Client: The target is a bacterial DUF488 domain-containing protein, and what catches my eye at the chosen site is a tryptophan set among basic side chains. I have its sequence and that of a starting nanobody, both numbered straight along the chain.
Target sequence: MQPGKRKIYTLGTSTRTFEEFISLLKSFGIDLIIDVRRFPTSRFEWFKKENLETLLSGESIQYLYMGKEFGGYRSGGYEAYTQSEEFQKALAALKEVSTGRNGAIVCAERFPWKCHRLSIARELEKLKFDVIHIIDEKRTWRPKRRK
Starting nanobody: QVQLVESGGGLVQAGGSLRLSCAVSGRTPSDTVYGWFRQAPGKEREFVAGIAPYYEFIYVADSAKGRFTISRDNAKNSVYLQMDSLKPEDTALYYCAASRPGGSGSDDIAGSFDYWGQGTQVTVSS

Predicted structure:
């Protein structure tokens, strides 16, 4: 790990109960959630945007919706979208809001490789972030790709 | 076009070992993720272990940690689940599955896998 890298987490809502979700956030000291779901809804009431924001506020965790900027389902594919001016402006804004905080990028999937958060993570790594993908309280993953 | 065929199941006494194999036919991108799932009668399908070679990531469920090892043999285009210290609770139909990046994922782990084998039965007797 290079000295001076900023840290940011990612995780998925998955099928967790809210108690499991909040315990996970607290175990990593997360105090900011950046929701990147294009459609911030769920079959679980506590993961619907309005409910999640309210519940997190009660736990002193800030909620920020950036699904308009970072959500999936992009014409031409998500990788092409990451090269757009719109995405790059959003990425700079994300860097700004995460400064001085222990932030986590959130989408639905338990693992990142079927989720657009992996692409966001790659772009953040170009900005010298150390991106840590949370699987559960005892398991994290960092890509160790050379180049 | 991708096909997965499991083998190596069978009847074994508690404390024994089995090695499951998953033969993968067809071309898979290098960033394909492979997993083993199991389903016991009357229970939901459980994600047991996963391997993402491109991402240098291995996952083993808590119920199997320290007992099961997942591995990939790229030359043989195969995925293995080595199961040691087997318990009667491990009795289940075991499925191999594969997931390619892209497309839609799901909040449910199984829903994020695109290709599935037919399963191989593992029965662990007391």
């Amino acid at each position: 790990m290079q000295p001076g890298k900023r840290k940011i987490y990612t995780l998925g809502t998955s099928t967790r109960t809210f108690e499991e979700f909040i315990s996970l956030l607290k175990s990593f000291g997360i105090d900011l959630i950046i929701d990147v779901r294009r459609f911030p809804t769920s079959r679980f009431e506590w993961f619907k945007k309005e409910n999640l924001e309210t519940l997190l506020s009660g736990e002193s965790i800030q909620y920020l919706y950036m699904g308009k900027e970072f959500g999936g389902y992009r014409s031409g594919g998500y990788e092409a979208y990451t090269q757009s001016e719109e995405f790059q402006k959003a990425l700079a804004a994300l860097k700004e809001v995460s400064t001085g905080r222990n932030g986590a990028i959130v989408c639905a999937e338990r693992f990142p490789w079927k989720c657009h958060r992996l692409s966001i993570a790659r772009e953040l790594e170009k900005l010298k972030f150390d991106v840590i993908h949370i699987i559960d309280e005892k398991r994290t993953w960092r890509p160790k790709r050379r180049k | 076009q991708v096909q997965l065929v499991e083998s190596g199941g069978g009847l074994v006494q508690a404390g024994g070992s089995l090695r499951l194999s998953c033969a993968v036919s067809g071309r898979t991108p290098s960033d394909t993720v492979y997993g083993w799932f199991r389903q016991a009668p009357g229970k939901e399908r459980e994600f047991v272990a996963g391997i993402a070679p491109y991402y240098e990531f291995i996952y083993v469920a808590d119920s199997a940690k320290g007992r099961f090892t997942i591995s990939r043999d790229n030359a043989k285009n195969s995925v293995y689940l080595q199961m040691d210290s087997l318990k009667p609770e491990d009795t289940a139909l075991y499925y191999c599955a594969a997931s390619r990046p892209g497309g839609s994922g799901s909040d449910d782990i199984a829903g994020s896998f695109d290709y599935w084998g037919q399963g191989t039965q593992v029965t662990v007797s007391s």
What does that tryptophan do?

Consultant: It is the target's Trp113, and it anchors the modelled interface. The binder's Val33, Ala52, Tyr55 and Phe57 all pack against it. Nearby, Phe57 and Tyr59 in CDR2 also cover the target's Phe111 and Ile135, while CDR3 lies along the target's Lys114. Charge matters too: the binder's Asp62 pairs with the target's Arg139, Asp107 with Arg43, and Asp114 with Lys114. Everything here, structures and outcomes alike, is computed; none of it has been measured.

Client: Should I prioritize Tyr59 to Leu, Gly102 to Ser and Ile109 to Val together when choosing which binders to make?

Consultant: No, deprioritize that candidate; predicted binding falls sharply. In the start, Tyr59 packs on the target's Phe111, Ile135 and Arg139, Ile109 on Arg110 and Phe111, and Gly102 only grazes Trp113 and Lys114. With the three mutations, the model finds no reliable placement. Leucine's lack of an aromatic ring may contribute, but the trio can't be separated. The start remains the best design so far.

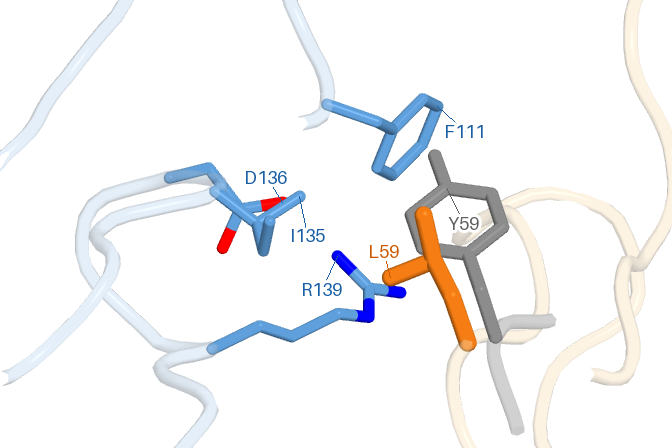
Close-up of Tyr59 to Leu, with the old side chain gray, the new one orange, and the target's Phe111, Ile135, Asp136 and Arg139 blue. Only one of the repeated predictions is pictured each time, with dashes for its possible hydrogen bonds; a bond that most other predictions lack is treated as absent in the text.

Client: Hypothetically, would Gly105 to Ala make this binder worse at binding the target or better?

Consultant: Much worse, by prediction. Gly105, in CDR3, makes only light contact with the target's Glu109 and Lys114, yet the alanine version has no dependable pose. This mutation stands alone, so the drop belongs to it. Perhaps even one extra methyl group is too much in this tight stretch of loop. The start stays in front.

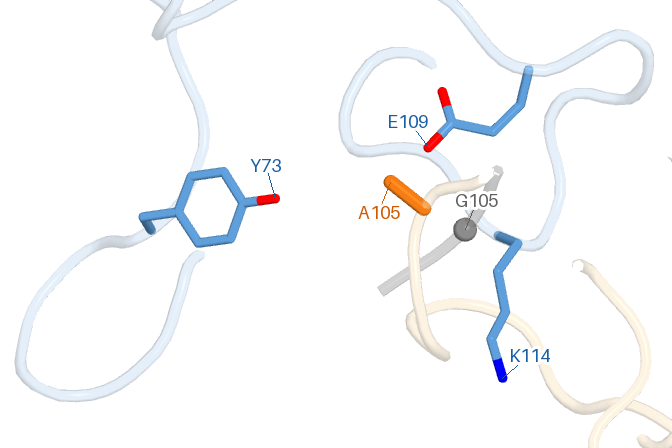
Close-up of Gly105 to Ala, with the target's Tyr73, Glu109 and Lys114.

Client: True or false: relative to the best design so far, Tyr59 to Glu, Arg100 to Lys and Gly103 to Asn would favor binding to the target.

Consultant: False; the candidate is predicted to disfavor binding strongly. Tyr59 again gives up its place against Phe111, Ile135 and Arg139. Arg100 had a backbone hydrogen bond to the target's Lys114, and Gly103 touched that lysine lightly. No trustworthy pose replaces these contacts. Glutamate could attract Arg139 but suits the greasy Phe111 and Ile135 poorly, which may be part of the problem. The start is kept.

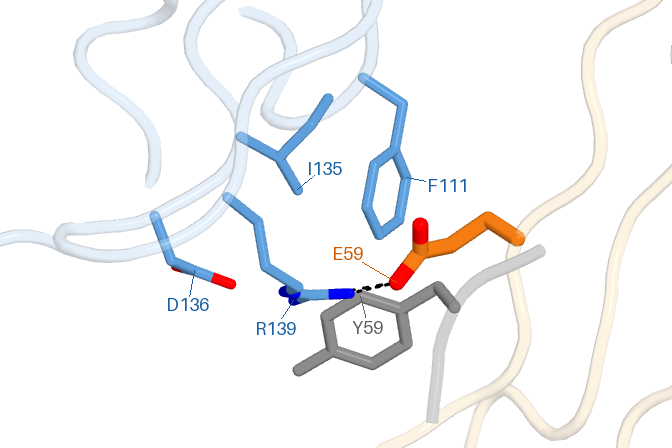
Close-up of Tyr59 to Glu, with the target's Phe111, Ile135, Asp136 and Arg139.

Client: Should I prioritize Tyr54 to Lys?

Consultant: Yes, prioritize it; binding is predicted to rise. Tyr54, in CDR2, only brushes the target's Arg122, and Lys54 has no lasting contact with the target at all. The contacts therefore don't explain the gain, particularly as lysine brings positive charge towards a basic patch. The result still counts: the design with Lys54 becomes the best design so far.

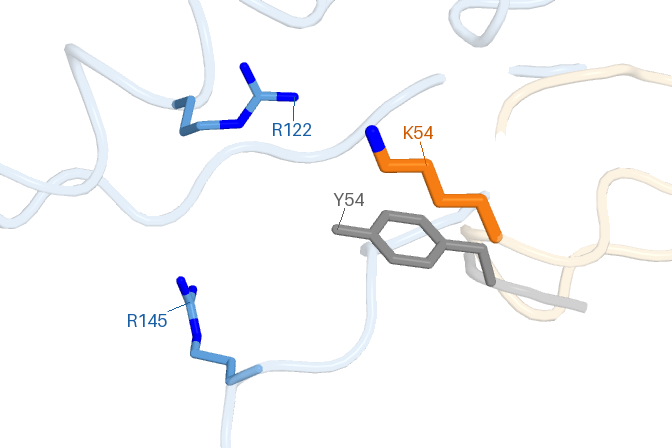
Close-up of Tyr54 to Lys, with the target's Arg122 and Arg145.

Client: Building on Lys54, would Tyr34 to Phe, Phe57 to Trp and Ser104 to Gly hypothetically make the binder worse or better?

Consultant: Much worse, according to the predictions. Position 34, in CDR1, has no steady target contact before or after. Trp57 keeps Phe111, Trp113 and Trp141 but loses Ile135. Ser104 had shared a backbone-to-backbone hydrogen bond with Lys114; Gly104 merely skims Tyr73, Glu109 and Lys114. Losing that bond may hurt, though no single mutation can be blamed. The Lys54 design stands.

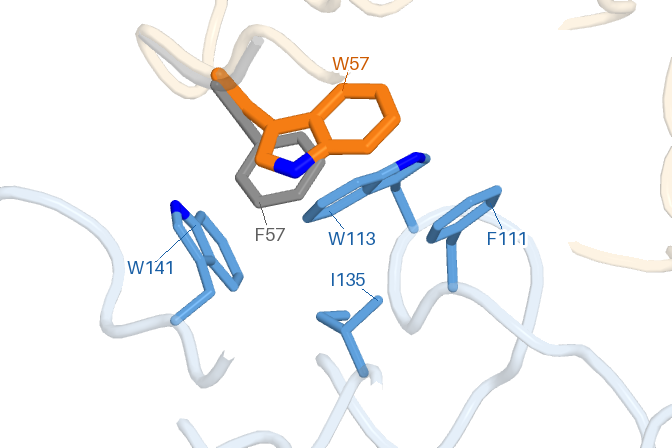
Close-up of Phe57 to Trp, with the target's Phe111, Trp113, Ile135 and Trp141.

Client: True or false: Phe57 to Trp, Arg100 to Ile and Asp107 to Glu together would favor binding.

Consultant: False; binding is predicted to be worse. Trp57 again lacks Ile135, while Ile100 keeps the backbone bond to Lys114. Glu107 gives up Asp107's salt bridge with Arg43, but it holds Ser14, adds Ser42 and Phe44, and hydrogen-bonds to Ser42. The binder's Asp108 takes over Arg43, and Asp114 pairs with Lys114. Against that, Tyr59 loses Ile135 and Ser104 its bond to Lys114. The weaker cover over Ile135 may outweigh the gains. The Lys54 design is still the one to beat.

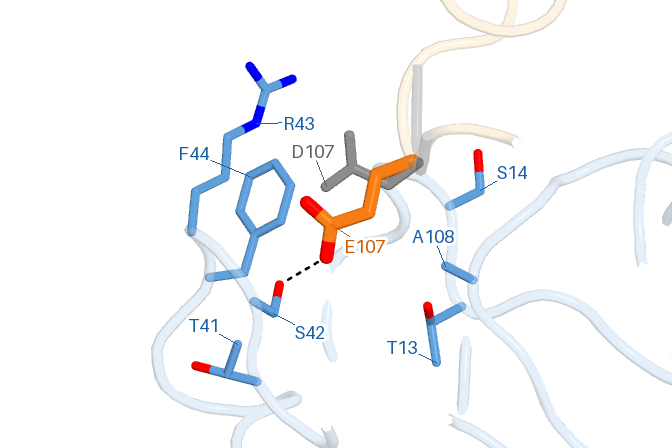
Close-up of Asp107 to Glu, with the target's Thr13, Ser14, Thr41, Ser42, Arg43, Phe44 and Ala108.

Client: Should I prioritize Phe57 to Trp and Asp107 to Glu if they come with Ser99 to Gln instead?

Consultant: No, deprioritize it; predicted binding drops a long way. Before the change, Ser99 packs on Lys114, Phe57 covers its aromatic cluster, and Asp107 holds Ser14 and Arg43. Afterwards there is no pose to rely on, so the contacts can't show which mutation does the damage. Nothing is carried forward.

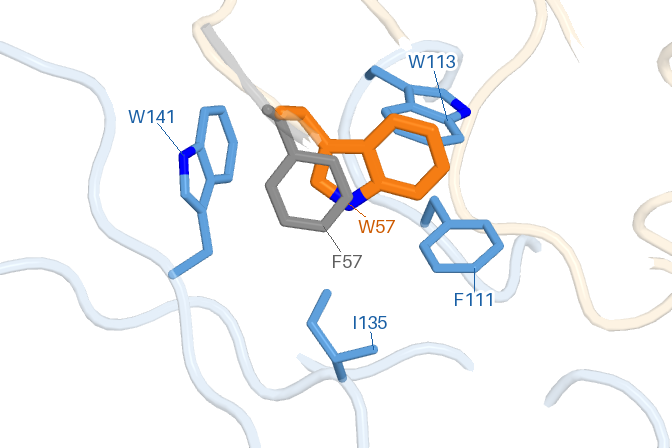
Close-up of Phe57 to Trp in the candidate with Gln99 and Glu107, with the target's Phe111, Trp113, Ile135 and Trp141.

Client: Then take Ser99 to Gln by itself. Hypothetically, worse or better?

Consultant: Worse, the model expects. Ser99 sits against Lys114, whereas Gln99 only grazes Lys114 and Trp113, and Ser104 nearby loses its backbone bond with Lys114. Perhaps the longer side chain disturbs the loop in this setting. The best design so far keeps Ser99.

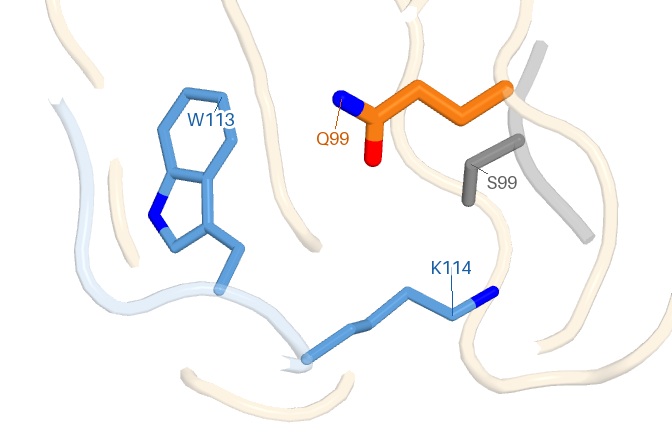
Close-up of Ser99 to Gln, with the target's Trp113 and Lys114.

Client: And Phe57 to Trp by itself: true or false, it would favor binding?

Consultant: False; it is predicted to disfavor binding. Trp57 still packs on Phe111, Trp113 and Trp141, but the contact with Ile135 disappears. Both side chains are aromatic, so size is the likelier issue: the larger ring may fit less well in this version of the binder. Phe57 stays.

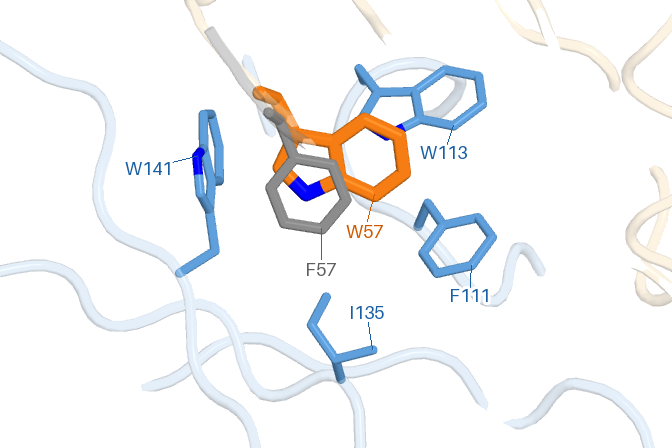
Close-up of Phe57 to Trp as a lone mutation, with the target's Phe111, Trp113, Ile135 and Trp141.

Client: Should I prioritize Tyr59 to Gln, Ser104 to Asn and Ile109 to Leu?

Consultant: No; the prediction is a large loss of binding. The starting contacts are Tyr59 on Phe111, Ile135 and Arg139, Ser104's backbone bond with Lys114, and Ile109 on Arg110 and Phe111. The candidate yields no convincing pose. Glutamine is polar and lacks a ring, a plausible handicap beside Phe111, but three mutations share the result. The Lys54 design holds its place.

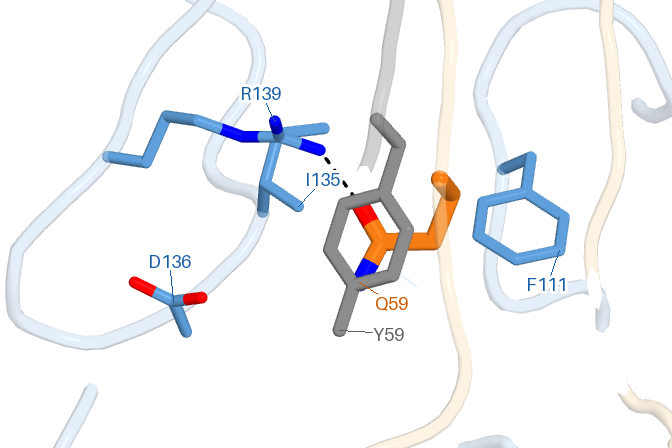
Close-up of Tyr59 to Gln, with the target's Phe111, Ile135, Asp136 and Arg139.

Client: Hypothetically, would Ser99 to Ala, Ser104 to Ala and Ser112 to Gly make it worse or better?

Consultant: Much worse, in the model's estimate. Ala99 slips from packing on Lys114 to a glancing touch. Ala104 leans on Tyr73 but loses the backbone bond to Lys114, and Gly102 loses one there as well. Gly112 gains a backbone bond to that same lysine. The net loss of hold on Lys114 may matter, though the three effects can't be divided. No change to the best design so far.

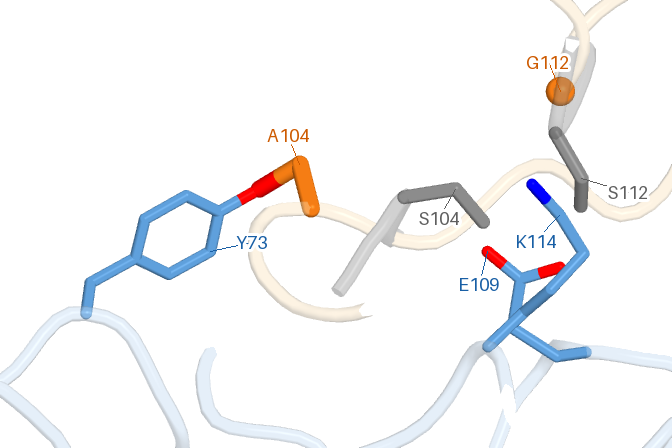
Close-up of Ser104 to Ala and Ser112 to Gly, with the target's Tyr73, Glu109 and Lys114.

Client: True or false: Ser99 to Gln, Arg100 to Ile and Ser104 to Gly would favor binding.

Consultant: True, as a prediction. Here Gln99 does pack on Lys114, and Ile100 keeps its backbone bond there. Gly104 exchanges its bond with Lys114 for a backbone one to Tyr73, while Tyr55 and Ser106 gain backbone bonds to Trp141 and Glu109. There are costs: Phe57 loses Phe111 and Ile135, and Lys54 now sits near the like-charged Arg122. Removing Arg100's positive charge beside Lys114 may help, but the trio shares the credit. All three join Lys54 in the new best design so far.

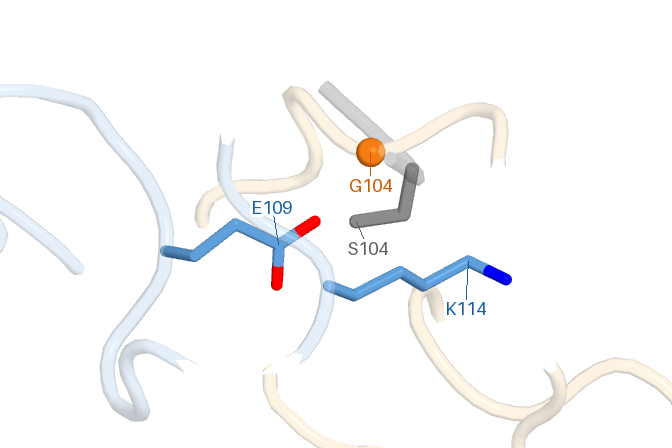
Close-up of Ser104 to Gly, with the target's Glu109 and Lys114.

Client: From that new design, should I prioritize Gln99 to Ala?

Consultant: No, deprioritize it; predicted binding falls heavily. Gln99 packs on Lys114, and Ala99 has no steady contact with the target. The mutation is alone, so the loss is its own. Alanine's side chain is probably too short to keep the contact. Gln99 remains.

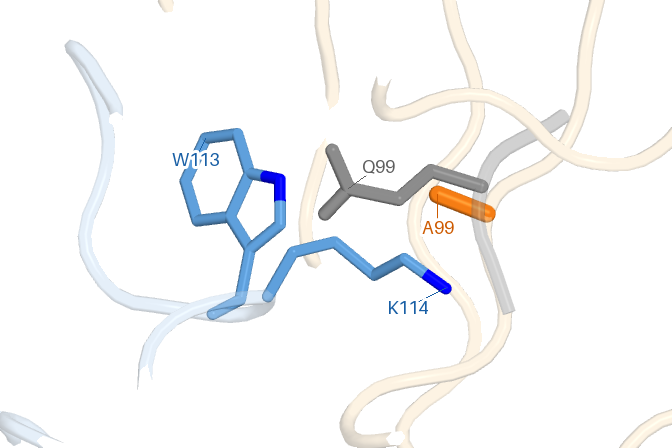
Close-up of Gln99 to Ala, with the target's Trp113 and Lys114.

Client: Hypothetically, would Tyr55 to Thr, Glu56 to Ile and Pro101 to Ile be worse or better?

Consultant: Worse, by prediction. Tyr55 packs on Trp113, Leu118 and Trp141 and hydrogen-bonds to Arg122; Thr55 keeps only the packing on Trp141. Glu56 loses its salt bridge with Lys144, as uncharged isoleucine must. Position 101 just touches Lys114 either way. A new salt bridge from Asp31 to Lys114 and extra packing by Phe47 and Phe57 don't appear to compensate. The mutations came together, so their shares are unknown, and the previous design stays.

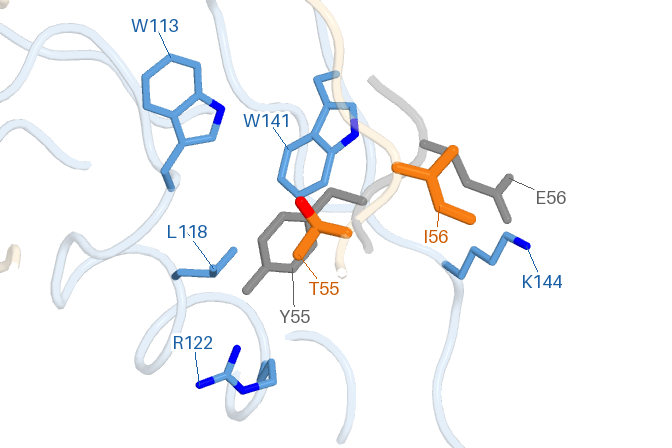
Close-up of Tyr55 to Thr and Glu56 to Ile, with the target's Trp113, Leu118, Arg122, Trp141 and Lys144.

Client: True or false: Tyr34 to Phe, Phe57 to Trp and Asp107 to Glu would favor binding in this design.

Consultant: True; binding is predicted to improve. Trp57 packs on Trp113 and Trp141 as Phe57 did, and restores contact with Phe111. Glu107 keeps Ser14, adds Ser42 and Phe44, and hydrogen-bonds to Ser42, while Asp108 takes over the salt bridge with Arg43. Ala52 loses Trp113, and position 34 still has no steady contact. The extra acidic reach towards Arg43 and its neighbors may help, but the credit is joint. This is the new best design so far, now with Phe34, Trp57 and Glu107.

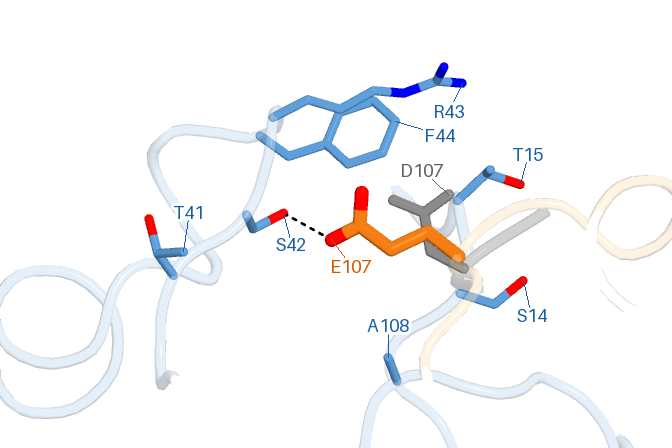
Close-up of Asp107 to Glu, with the target's Ser14, Thr15, Thr41, Ser42, Arg43, Phe44 and Ala108.

Client: Should I prioritize Tyr59 to His, Ile100 to Gln and Ser112 to Asn?

Consultant: No; a steep fall in binding is predicted. Tyr59 still covers Phe111, Ile135 and Arg139 in the parent, Ile100 has its backbone bond to Lys114, and Ser112 hydrogen-bonds to Glu109. The candidate has no credible pose. Histidine is aromatic but smaller and more polar than tyrosine, so it may cover this patch less well; the other two mutations could matter equally. The parent is retained.

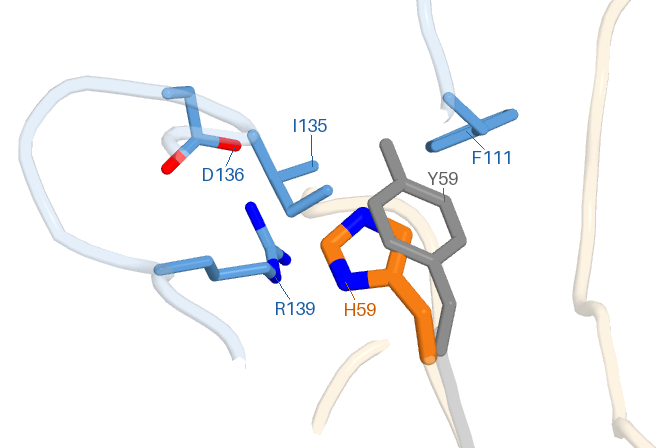
Close-up of Tyr59 to His, with the target's Phe111, Ile135, Asp136 and Arg139.

Client: Hypothetically, would Glu107 to Phe make it worse or better?

Consultant: Much worse, the predictions say. Glu107 touches Ser14, Ser42 and Phe44 and hydrogen-bonds to Ser42. With phenylalanine, no secure pose emerges. Phe107 can't make that side-chain hydrogen bond and brings no negative charge near Arg43, a likely reason. As a lone mutation it carries the whole loss, and Glu107 stays.

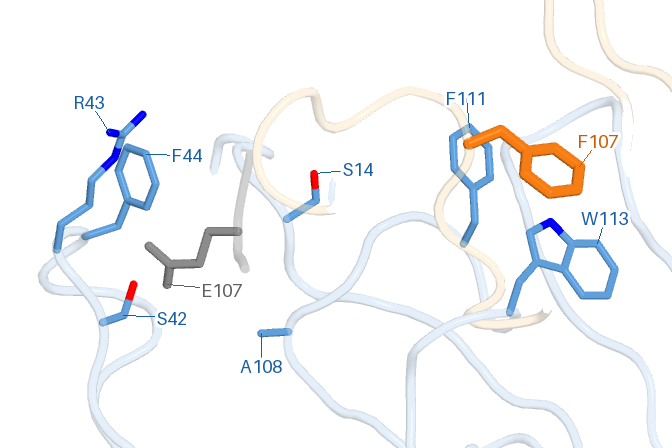
Close-up of Glu107 to Phe, with the target's Ser14, Ser42, Arg43, Phe44, Ala108, Phe111 and Trp113.

Client: True or false: Ile100 to Ala, Gly102 to Lys and Gly104 to Asp would favor binding.

Consultant: False; the candidate is predicted to disfavor binding strongly. Ile100 and Gly102 both make backbone bonds to Lys114, and Gly104 makes one to Tyr73. None survives in a pose worth trusting. Lys102 would put positive charge beside Lys114, which may contribute, but the trio can't be untangled. The best design so far is unchanged.

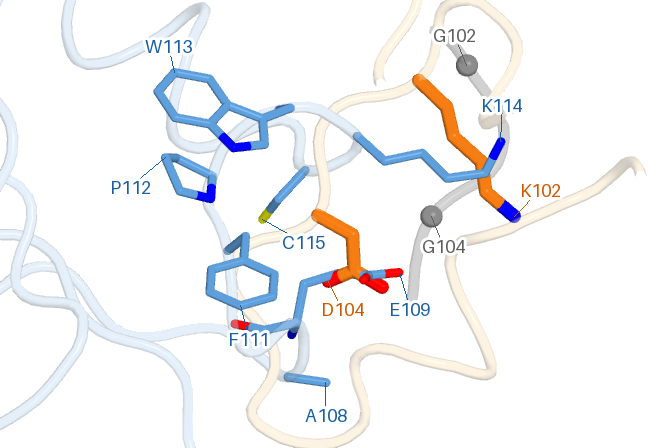
Close-up of Gly104 to Asp and Gly102 to Lys, with the target's Ala108, Glu109, Phe111, Pro112, Trp113, Lys114 and Cys115.

Client: So which design comes out on top overall?

Consultant: The one carrying Phe34, Lys54, Trp57, Gln99, Ile100, Gly104 and Glu107, predicted to bind far better than the start.
Final nanobody: QVQLVESGGGLVQAGGSLRLSCAVSGRTPSDTVFGWFRQAPGKEREFVAGIAPKYEWIYVADSAKGRFTISRDNAKNSVYLQMDSLKPEDTALYYCAAQIPGGGGSEDIAGSFDYWGQGTQVTVSS

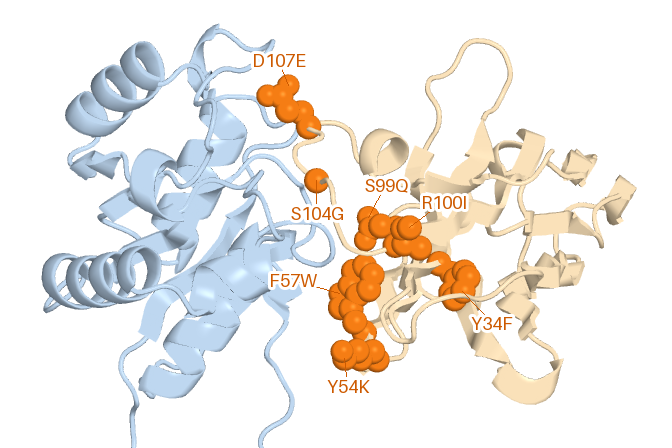
The whole final complex, with the target pale blue, the binder pale orange, and side chains that differ from the start shown as orange spheres.

Client: What does this target want from a binder?

Consultant: The predictions favor an aromatic CDR2 over Trp113 and its neighbors. Tyr59 covers Phe111, Ile135 and Arg139; Leu, Glu, Gln and His there all came with large predicted losses, though always alongside other mutations. Tyr55 spans Trp113, Leu118 and Trp141. At position 57 an aromatic is favored, but Trp depends on context: worse alone in the earlier design, part of a better set later.

Around that core, the basic target residues suit acidic partners: Glu56 for Lys144, Asp62 for Arg139, Asp108 for Arg43 and Asp114 for Lys114. Position 107 favors an acidic side chain, and Phe is one to avoid. Charge isn't the whole story, since Lys54 is predicted to help despite lying near Arg122.

In CDR3, Gln99 helps only with the right companions, but once it is in place, cutting it to Ala is costly. Keep Gly105, where even Ala is predicted to hurt badly. Be cautious about bulk or charge at Gly102 and Gly104, whose backbones bond to the target, though those warnings come from grouped mutations. Above all, the predictions favor judging a mutation in the design that will carry it.